# Shaping an antibody interface against ORF15

The antibody Fv described here covered a surface of ORF15 made of strands and their adjoining loops, with a helix at its margin. This patch mixes hydrophobic and aromatic side chains with polar and charged ones.

Target sequence: MKDKREIDRLIAEKVMGWKTQTFPNIGVTSVYTEDGELTIPKQFSPTENLDQTWSVVEKFKLVKIERDSTRSYAPYLAVIPTEERVFTAIAATPQMAICIVALNACGTDIKQ

Starting design: VH: QITLKESGPTLVKPTQTLTLTCTVSGFSRKGTLVHWIRQPPGKALEWLGVINSNGLAEYNAAFMSRLTITKDNSKNQVVLTMNNMDPVDTATYYCARTYGPILGLDYWGQGTLVTVSS VL: DIQMTQSPSSLSASVGDRVTITCKASQDVDDDLAWYQQKPGKAPKLLIYDASKRQTGVPDRFSGSGYGTDFTFTISSLQPEDIATYFCQQFKDFPYTFGQGTKLEIK

The predicted pose of the binder on its target:
Amino acid sequence: MKDKREIDRLIAEKVMGWKTQTFPNIGVTSVYTEDGELTIPKQFSPTENLDQTWSVVEKFKLVKIERDSTRSYAPYLAVIPTEERVFTAIAATPQMAICIVALNACGTDIKQ
Amino acid sequence: QITLKESGPTLVKPTQTLTLTCTVSGFSRKGTLVHWIRQPPGKALEWLGVINSNGLAEYNAAFMSRLTITKDNSKNQVVLTMNNMDPVDTATYYCARTYGPILGLDYWGQGTLVTVSS
Amino acid sequence: DIQMTQSPSSLSASVGDRVTITCKASQDVDDDLAWYQQKPGKAPKLLIYDASKRQTGVPDRFSGSGYGTDFTFTISSLQPEDIATYFCQQFKDFPYTFGQGTKLEIK
Repeated sequence: MKDKREIDRLIAEKVMGWKTQTFPNIGVTSVYTEDGELTIPKQFSPTENLDQTWSVVEKFKLVKIERDSTRSYAPYLAVIPTEERVFTAIAATPQMAICIVALNACGTDIKQ
Repeated sequence: QITLKESGPTLVKPTQTLTLTCTVSGFSRKGTLVHWIRQPPGKALEWLGVINSNGLAEYNAAFMSRLTITKDNSKNQVVLTMNNMDPVDTATYYCARTYGPILGLDYWGQGTLVTVSS
Repeated sequence: DIQMTQSPSSLSASVGDRVTITCKASQDVDDDLAWYQQKPGKAPKLLIYDASKRQTGVPDRFSGSGYGTDFTFTISSLQPEDIATYFCQQFKDFPYTFGQGTKLEIK
């Protein structure tokens, strides 16, 4: 499973359409939007911040979220149906389930 | 009106430290990265490093041991410091910017000649 | 480091000719590639970013294409004022390396 910061970066690039730059000596990733520069995770963390997760949801025509408490290790299921196929992901949080399914629907193969 | 201007021209002796100042004006520093690039006479461009709007810098590994890029926001300046200069470092030095989601150096300084000679 | 290799290194063409310059990356750079024009004694000028997008104020005769490792820059009808050195730069990973340049001359 990819690190949350790497998933946050991929969401910025592949779902939101923003350019990013990682500063490896300091371990900071900058995200360049039309409204200015944001930093991961402090200012952009859709894997943790539900308000930012909802910006991800809004990029898709249909997103379904289910919670099944009988599956305690991964109670959240996110679903994005497309014309070609249905993408799904499960996770411990709704933020992570949504981010993973969004990336897979955009052609980034994030393995559970 | 967006401008970048390098200090100089500069003559330094081998082993001395080069300090160049890029003065920027006419644009918000928000979302702006300032890059340093050099061009030895008749040769290809070499990317040296970049500093982002928060003062975080990255360097070309080939120069990293002797190169420092810093900002002085109170003076709208980006400063390049390169230690232990050698005659092979003789080049025209440029500062240039990238802005927002566009990855391209859309504004360049005029360039400044740095000559390293005994 | 990602190496950027341009070809040809120099080119001579007539006014009105279609000119094509290529740039090859040693690693996948997506579309994070820019093209510049540099006239003697002057700073470079950005022509193309994101492999194919023209910068504001750049004439329609300049275009770019490509994705991944193989990129093409084209001048559809060469004009006398297009005498310059042209070069690419990748913005995928540090260091943001440049191609070695292509010197363009008019016959």

All structures and outcomes here came from computational prediction, and none was measured in a laboratory. Binder residues are marked HC (heavy chain) or LC (light chain), and unmarked residues belong to the target. Numbering runs sequentially along each chain and follows no antibody scheme. Each round was built on the best design so far and compared with it.

## Round 1: LC D32R

LC Asp32, in CDR-L1, had no assignable contacts because the starting design could not be placed reliably. Swapping it for arginine was predicted to improve binding, and the swap was kept. LC Arg32 formed a salt bridge with Glu13 and a hydrogen bond to the Thr20 backbone. A long, positive side chain probably suited this acidic neighbor better than a carboxylate did.

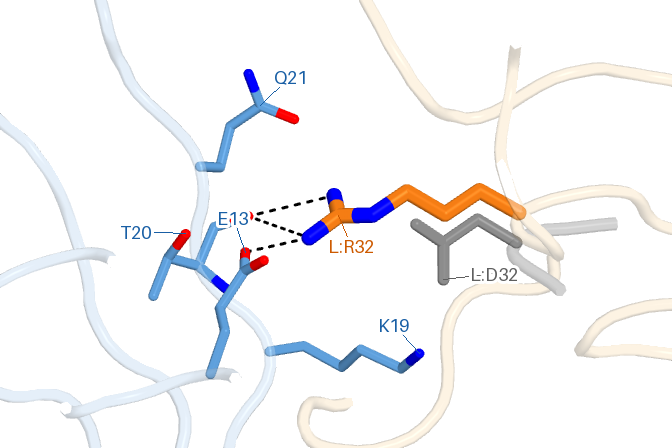
LC D32R is shown with the old side chain gray, the new one orange, and target Glu13, Lys19, Thr20 and Gln21 blue. These views use one predicted model apiece and draw its polar contacts as dashes; the description keeps to bonds found in a majority of the models.

## Round 2: LC D50G and LC F94Y

LC Asp50 in CDR-L2 paired with Lys19, while LC Phe94 in CDR-L3 lay against Gln21, Phe23 and Pro24. Together the swaps were computed to be strongly unfavorable and were dropped. No reliable binding geometry remained. Losing the salt bridge or crowding in a hydroxyl could each have been responsible.

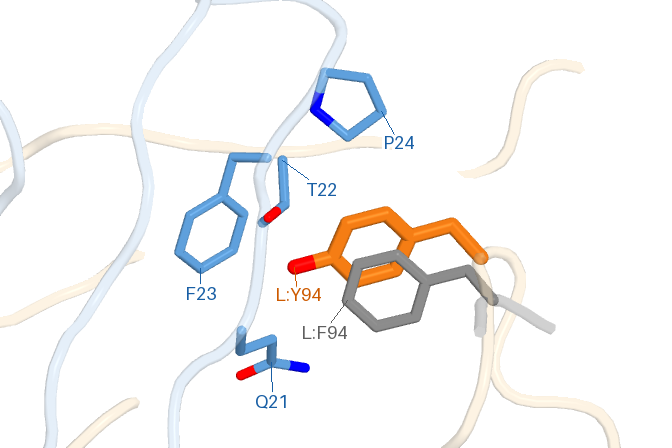
LC F94Y is shown with target Gln21, Phe23 and Pro24.

## Round 3: HC N52L and HC P101H

HC Asn52 in CDR-H2 touched Phe23 and hydrogen-bonded to Ser30 and Glu37. HC Pro101 in CDR-H3 rested on Glu34. The pair was predicted to improve binding greatly and was carried forward.

HC Leu52 packed against Phe23 and Ile26, and HC His101 made a backbone-to-backbone hydrogen bond with Thr33. Elsewhere, HC Gly31 and HC Leu33 engaged Glu37, and HC Tyr99 bonded to the Asp35 backbone. Leucine plausibly matched its hydrophobic neighbors better, though neither swap was tested alone.

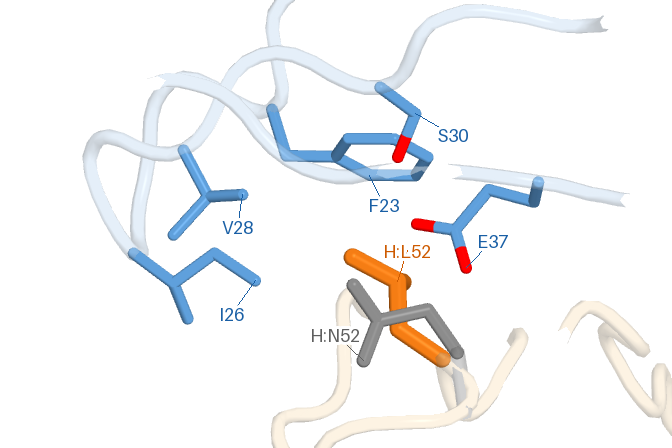
HC N52L is shown near target Phe23, Ile26, Ser30 and Glu37, with the old binder laid onto the new pose.

## Round 4: HC R29L and HC N54R

HC Arg29 in CDR-H1 had no consistent target contact, and HC Asn54 in CDR-H2 only grazed Val28 and Thr39. This combination was computed to be favorable and became the best design so far. HC Arg54 hydrogen-bonded to Thr39 and packed against it and Gln43, although HC His101 lost its Thr33 bond. Arginine's reach may have helped. HC Leu29 still lacked a partner, but could have acted indirectly.

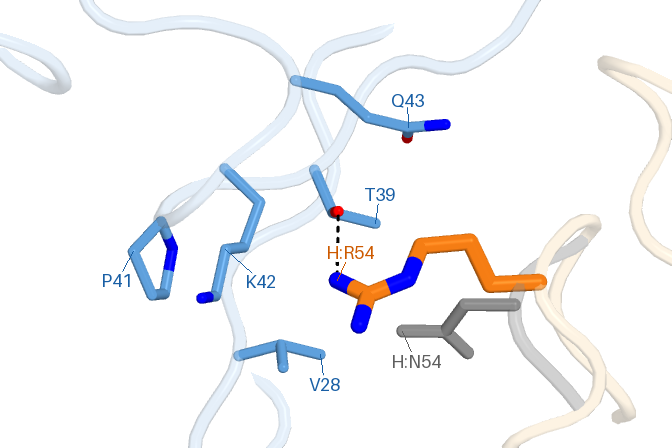
HC N54R is shown with target Val28, Thr39 and Gln43.

## Round 5: HC Y99S

HC Tyr99 in CDR-H3 lay against Asp35 and Gly36 and bonded to the Asp35 backbone. Serine was predicted to impair binding severely and was rejected. It held no lasting contact, probably because it was too short to deliver its hydroxyl or replace the ring's packing.

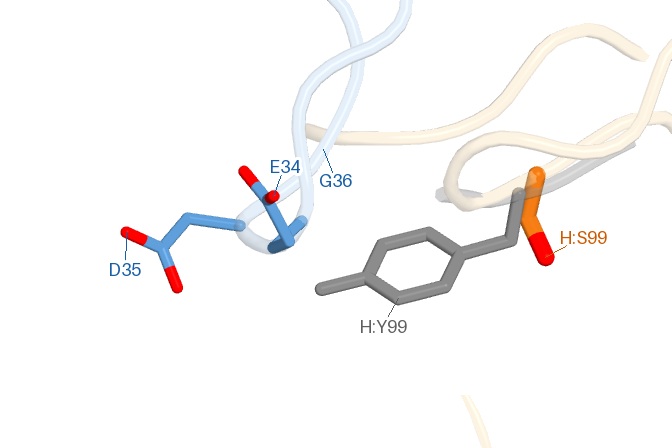
HC Y99S is shown beside target Glu34, Asp35 and Gly36.

## Round 6: HC Y99Q and LC D50T

These swaps replaced the HC tyrosine on Asp35 and Gly36 and the LC aspartate paired with Lys19. They were computed to be strongly unfavorable, and neither was kept. HC Gln99 found no stable partner, and LC Thr50 merely brushed Lys19. Removing both a ring and a complementary charge likely weakened separate parts of the interface.

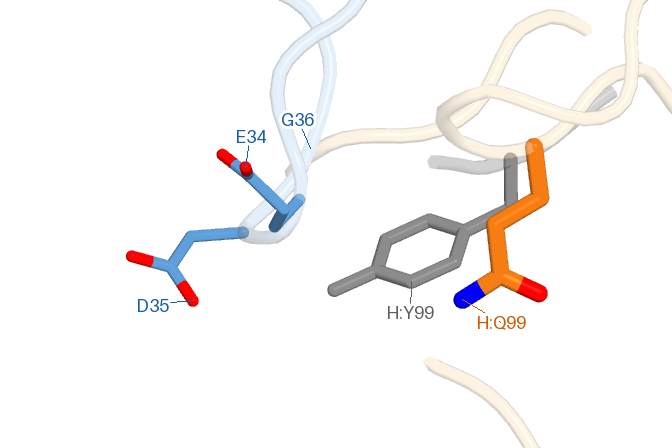
HC Y99Q is shown beside target Glu34, Asp35 and Gly36.

## Round 7: HC L52K and HC G100Y

HC Leu52 sat against Phe23 and Ile26, while HC Gly100 in CDR-H3 skimmed Tyr32, Thr33 and Glu34. Predicted to impair binding sharply, the pair was discarded. The antibody could no longer be placed with confidence. A charge on a hydrophobic patch and a bulky ring in place of glycine were both plausible causes.

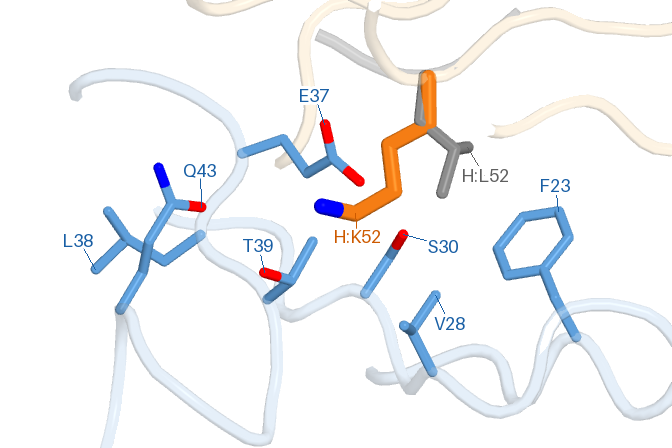
HC L52K is shown near target Phe23, Val28 and Glu37, with the variant laid onto the earlier design's pose.

## Round 8: HC L52Q and HC H101N

HC Leu52 covered Phe23 and Ile26, whereas HC His101 only lightly touched Tyr32 through Glu34. The swaps were computed to be unfavorable and were set aside. HC Gln52 retained Phe23 but not Ile26, and HC Arg54 lost its Thr39 bond. HC Asn101 gained a backbone bond with Thr33 and contact with Glu34, apparently too little to compensate.

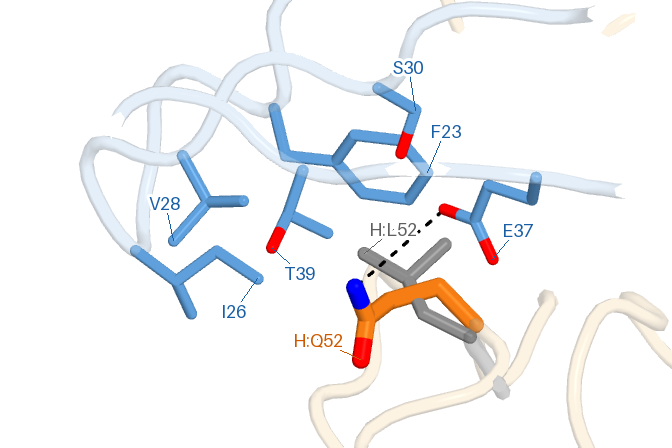
HC L52Q is shown with target Phe23, Ile26 and Val28.

## Round 9: HC G31A and HC G100T

HC Gly31 in CDR-H1 shared a backbone hydrogen bond with Glu37, and HC Gly100 grazed Tyr32 through Glu34. Adding these side chains was predicted to impair binding, so both glycines stayed. The new residues made much the same contacts, but HC Tyr99 lost its hold on Asp35. Even modest bulk may have shifted the loops.

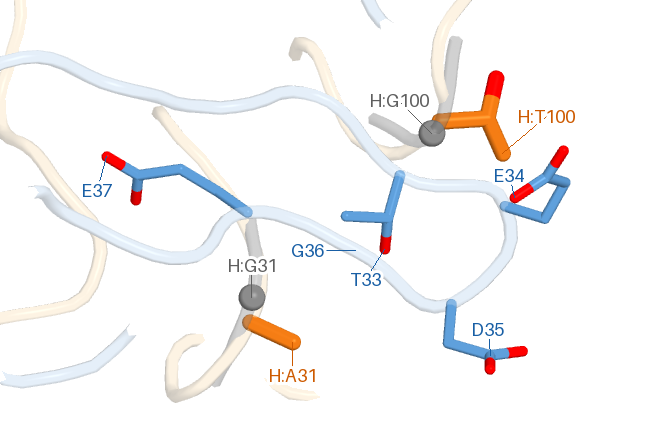
HC G31A and HC G100T are shown along target Thr33 through Glu37.

## Round 10: HC G31Q and HC G100L

The same glycines, one bonded to Glu37 and the other skirting Tyr32 through Glu34, received larger replacements. The result was computed to be strongly unfavorable and was not retained. HC Gln31 bonded to the Asp35 backbone instead of Glu37, HC Leu100 met Glu34, and HC Tyr99 lost its hydrogen bond. The added bulk seemed to disrupt a close backbone fit.

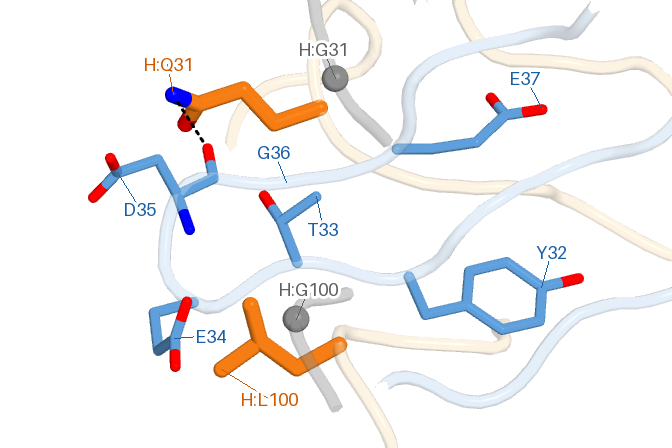
HC G31Q and HC G100L are shown along target Tyr32 through Glu37.

## Round 11: HC L33N

HC Leu33 in CDR-H1 nestled against Tyr32 and Glu37. Asparagine was predicted to impair binding greatly, so leucine remained. HC Asn33 made only glancing contact with Phe23 and Tyr32, and hydrogen bonds from HC Gly31, HC Ser53 and HC Arg54 disappeared. Leucine's packing probably helped position those neighbors.

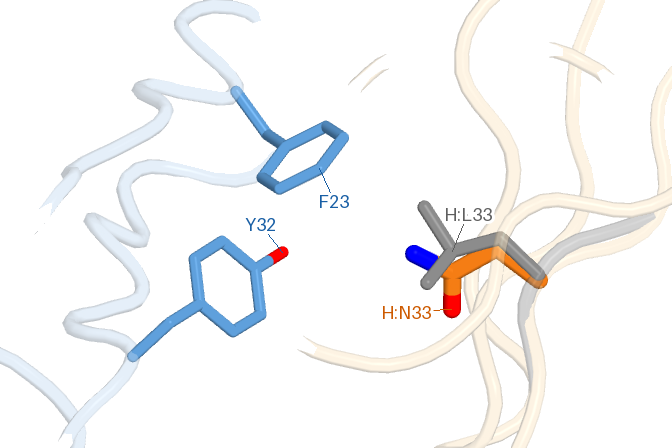
HC L33N is shown near target Phe23 and Tyr32, with the old binder laid onto the new pose.

## Round 12: HC H101P and LC K92D

HC His101 brushed Tyr32 through Glu34, and LC Lys92 in CDR-L3 scarcely reached Gln21. The pair was computed to be roughly neutral and was not adopted. HC Pro101 packed against Glu34, while LC Asp92 stayed marginal. LC Arg32 regained its Glu13 salt bridge as LC Asp50 lost its own with Lys19, so gains and losses may have balanced.

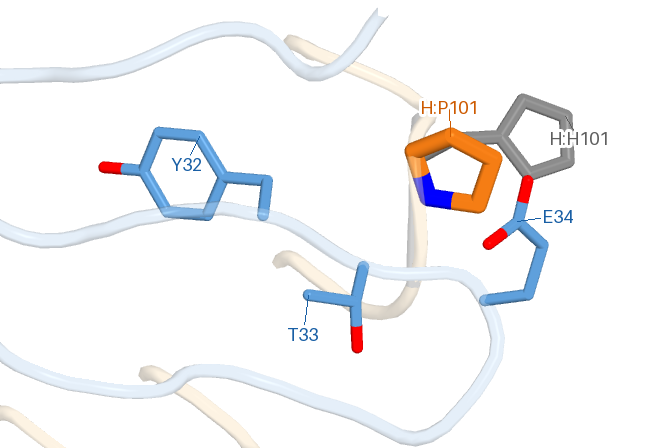
HC H101P is shown with target Tyr32, Thr33 and Glu34.

## Round 13: HC L52G

This swap removed the side chain resting on Phe23 and Ile26. It was predicted to impair binding severely and was rejected. No dependable pose emerged. As a lone swap, it was the clearest sign that hydrophobic packing here helped seat the antibody.

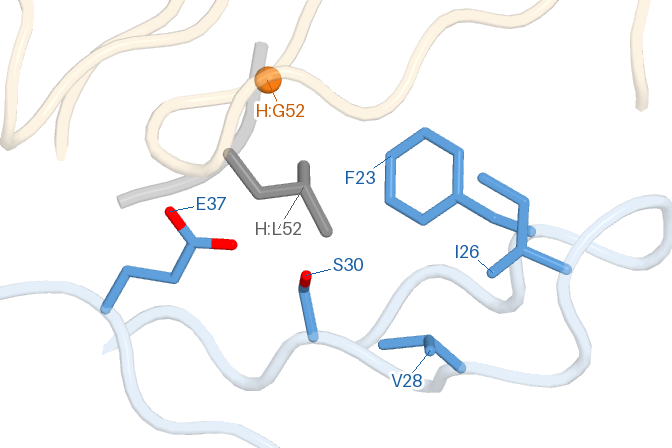
HC L52G is shown with target Phe23, Ile26 and Val28.

## Round 14: HC L33Y and HC L103Y

HC Leu33 contacted Tyr32 and Glu37, and HC Leu103 in CDR-H3 contacted Lys19 and Tyr32. The two tyrosines were computed to be strongly unfavorable and were dropped. HC Tyr33 packed against Phe23 and Tyr32 and bonded to Tyr32 and Glu37, while HC Tyr103 kept only Lys19. Hydrogen bonds from HC Gly31, HC Ser53 and HC Arg54 were lost, suggesting that one or both rings displaced the surrounding loops.

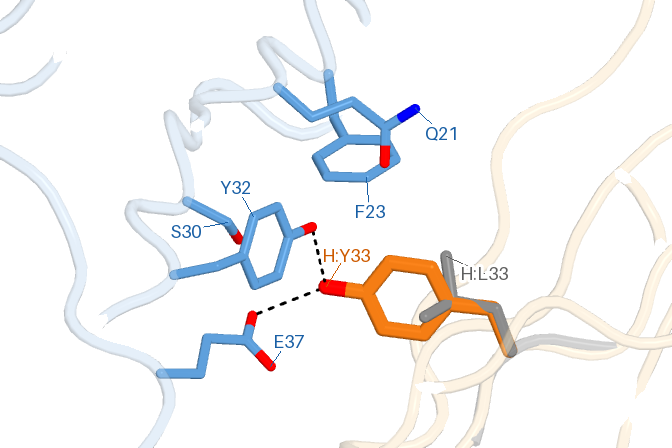
HC L33Y is shown near target Phe23, Tyr32 and Glu37, with the old binder laid onto the new pose.

## Round 15: HC L103W

Here HC Leu103, lying against Lys19 and Tyr32, was changed alone. Tryptophan was predicted to impair binding and was not kept. It preserved both contacts, but LC Asp31 lost its salt bridge with Lys19. The larger ring may have disturbed that lysine.

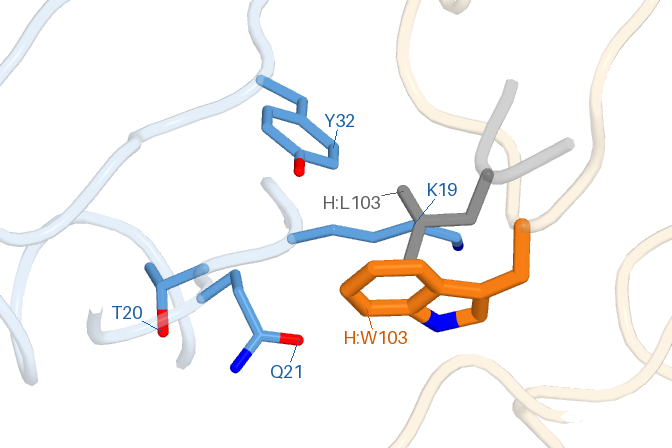
HC L103W is shown with target Lys19, Gln21 and Tyr32.

## Round 16: HC E58D and HC Y99H

HC Glu58 in CDR-H2 touched Phe23 and bonded to Asn25, while HC Tyr99 held Asp35 and Gly36. Computed to be unfavorable, the pair was left behind. HC Asp58 added contact with Ile26 and a bond to the Asn25 backbone, but HC His99 had no persistent partner. Losing tyrosine was the likelier cause, though the swaps were not separated.

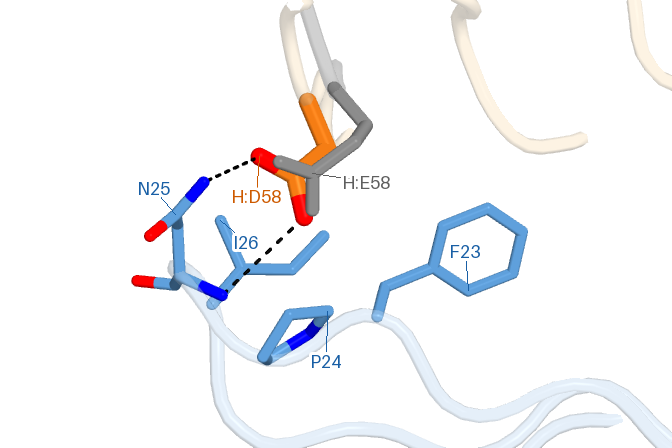
HC E58D is shown with target Phe23, Asn25 and Ile26.

## Round 17: HC Y99R and LC K92D

HC Tyr99 rested on Asp35 and Gly36, and LC Lys92 grazed Gln21. These swaps were predicted to impair binding and were rejected. HC Arg99 hardly met Asp35, LC Asp92 remained peripheral, and LC Asp50 lost its Lys19 salt bridge. A positive charge near the acidic loop apparently could not replace tyrosine's fit.

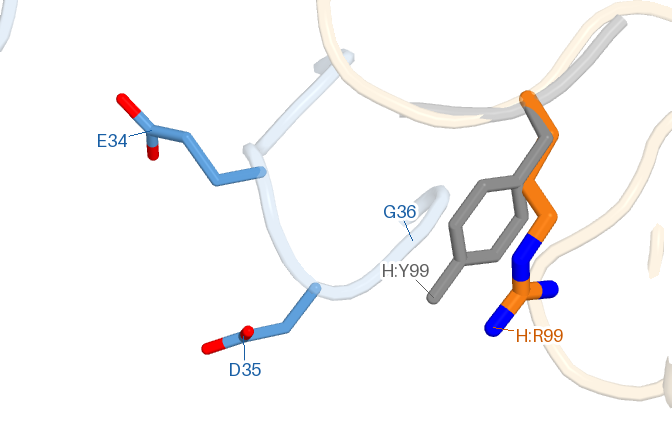
HC Y99R is shown beside target Glu34, Asp35 and Gly36.

## The best design overall

The round 4 design ranked highest, carrying LC D32R with HC R29L, N52L, N54R and P101H. It was predicted to bind far better than the start, with moderate confidence in its interface.

Final design: VH: QITLKESGPTLVKPTQTLTLTCTVSGFSLKGTLVHWIRQPPGKALEWLGVILSRGLAEYNAAFMSRLTITKDNSKNQVVLTMNNMDPVDTATYYCARTYGHILGLDYWGQGTLVTVSS VL: DIQMTQSPSSLSASVGDRVTITCKASQDVDDRLAWYQQKPGKAPKLLIYDASKRQTGVPDRFSGSGYGTDFTFTISSLQPEDIATYFCQQFKDFPYTFGQGTKLEIK

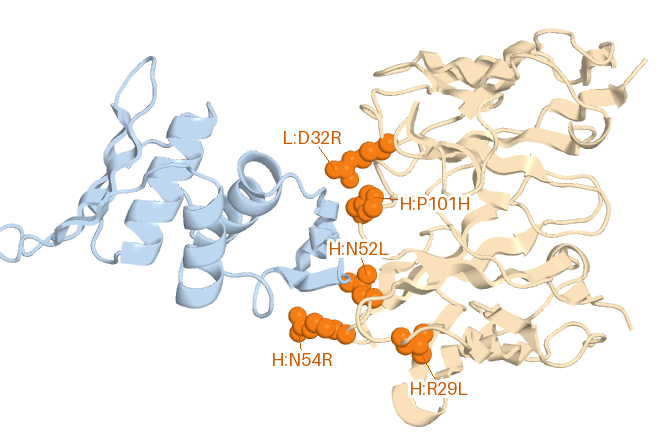
The final complex is shown with the target pale blue, the binder pale orange, and side chains that differ from the start as orange spheres.

## What ORF15 wants from a binder

The predictions favored medium-sized hydrophobic side chains at three sites: HC Leu52 on Phe23 and Ile26, HC Leu33 on Tyr32 and Glu37, and HC Leu103 on Lys19 and Tyr32. They also favored HC Tyr99, which both packed and hydrogen-bonded at the Asp35 loop. A single-swap variant supported each of these choices.

Arginine was favored over aspartate at LC position 32, where the final model kept the Thr20 backbone bond but not the Glu13 salt bridge. Paired swaps gave less direct support to HC Arg54 at Thr39, LC Asp50 at Lys19, LC Phe94 near Phe23, and glycines at HC positions 31 and 100. HC position 101 and LC position 92 appeared more tolerant.

The predictions argued against making the three interface leucines polar or larger, stripping the side chain from HC Leu52, replacing HC Tyr99, or enlarging both glycines. New local contacts did not pay off when they cost the hydrogen bonds to the backbone of the Asp35 to Glu37 stretch.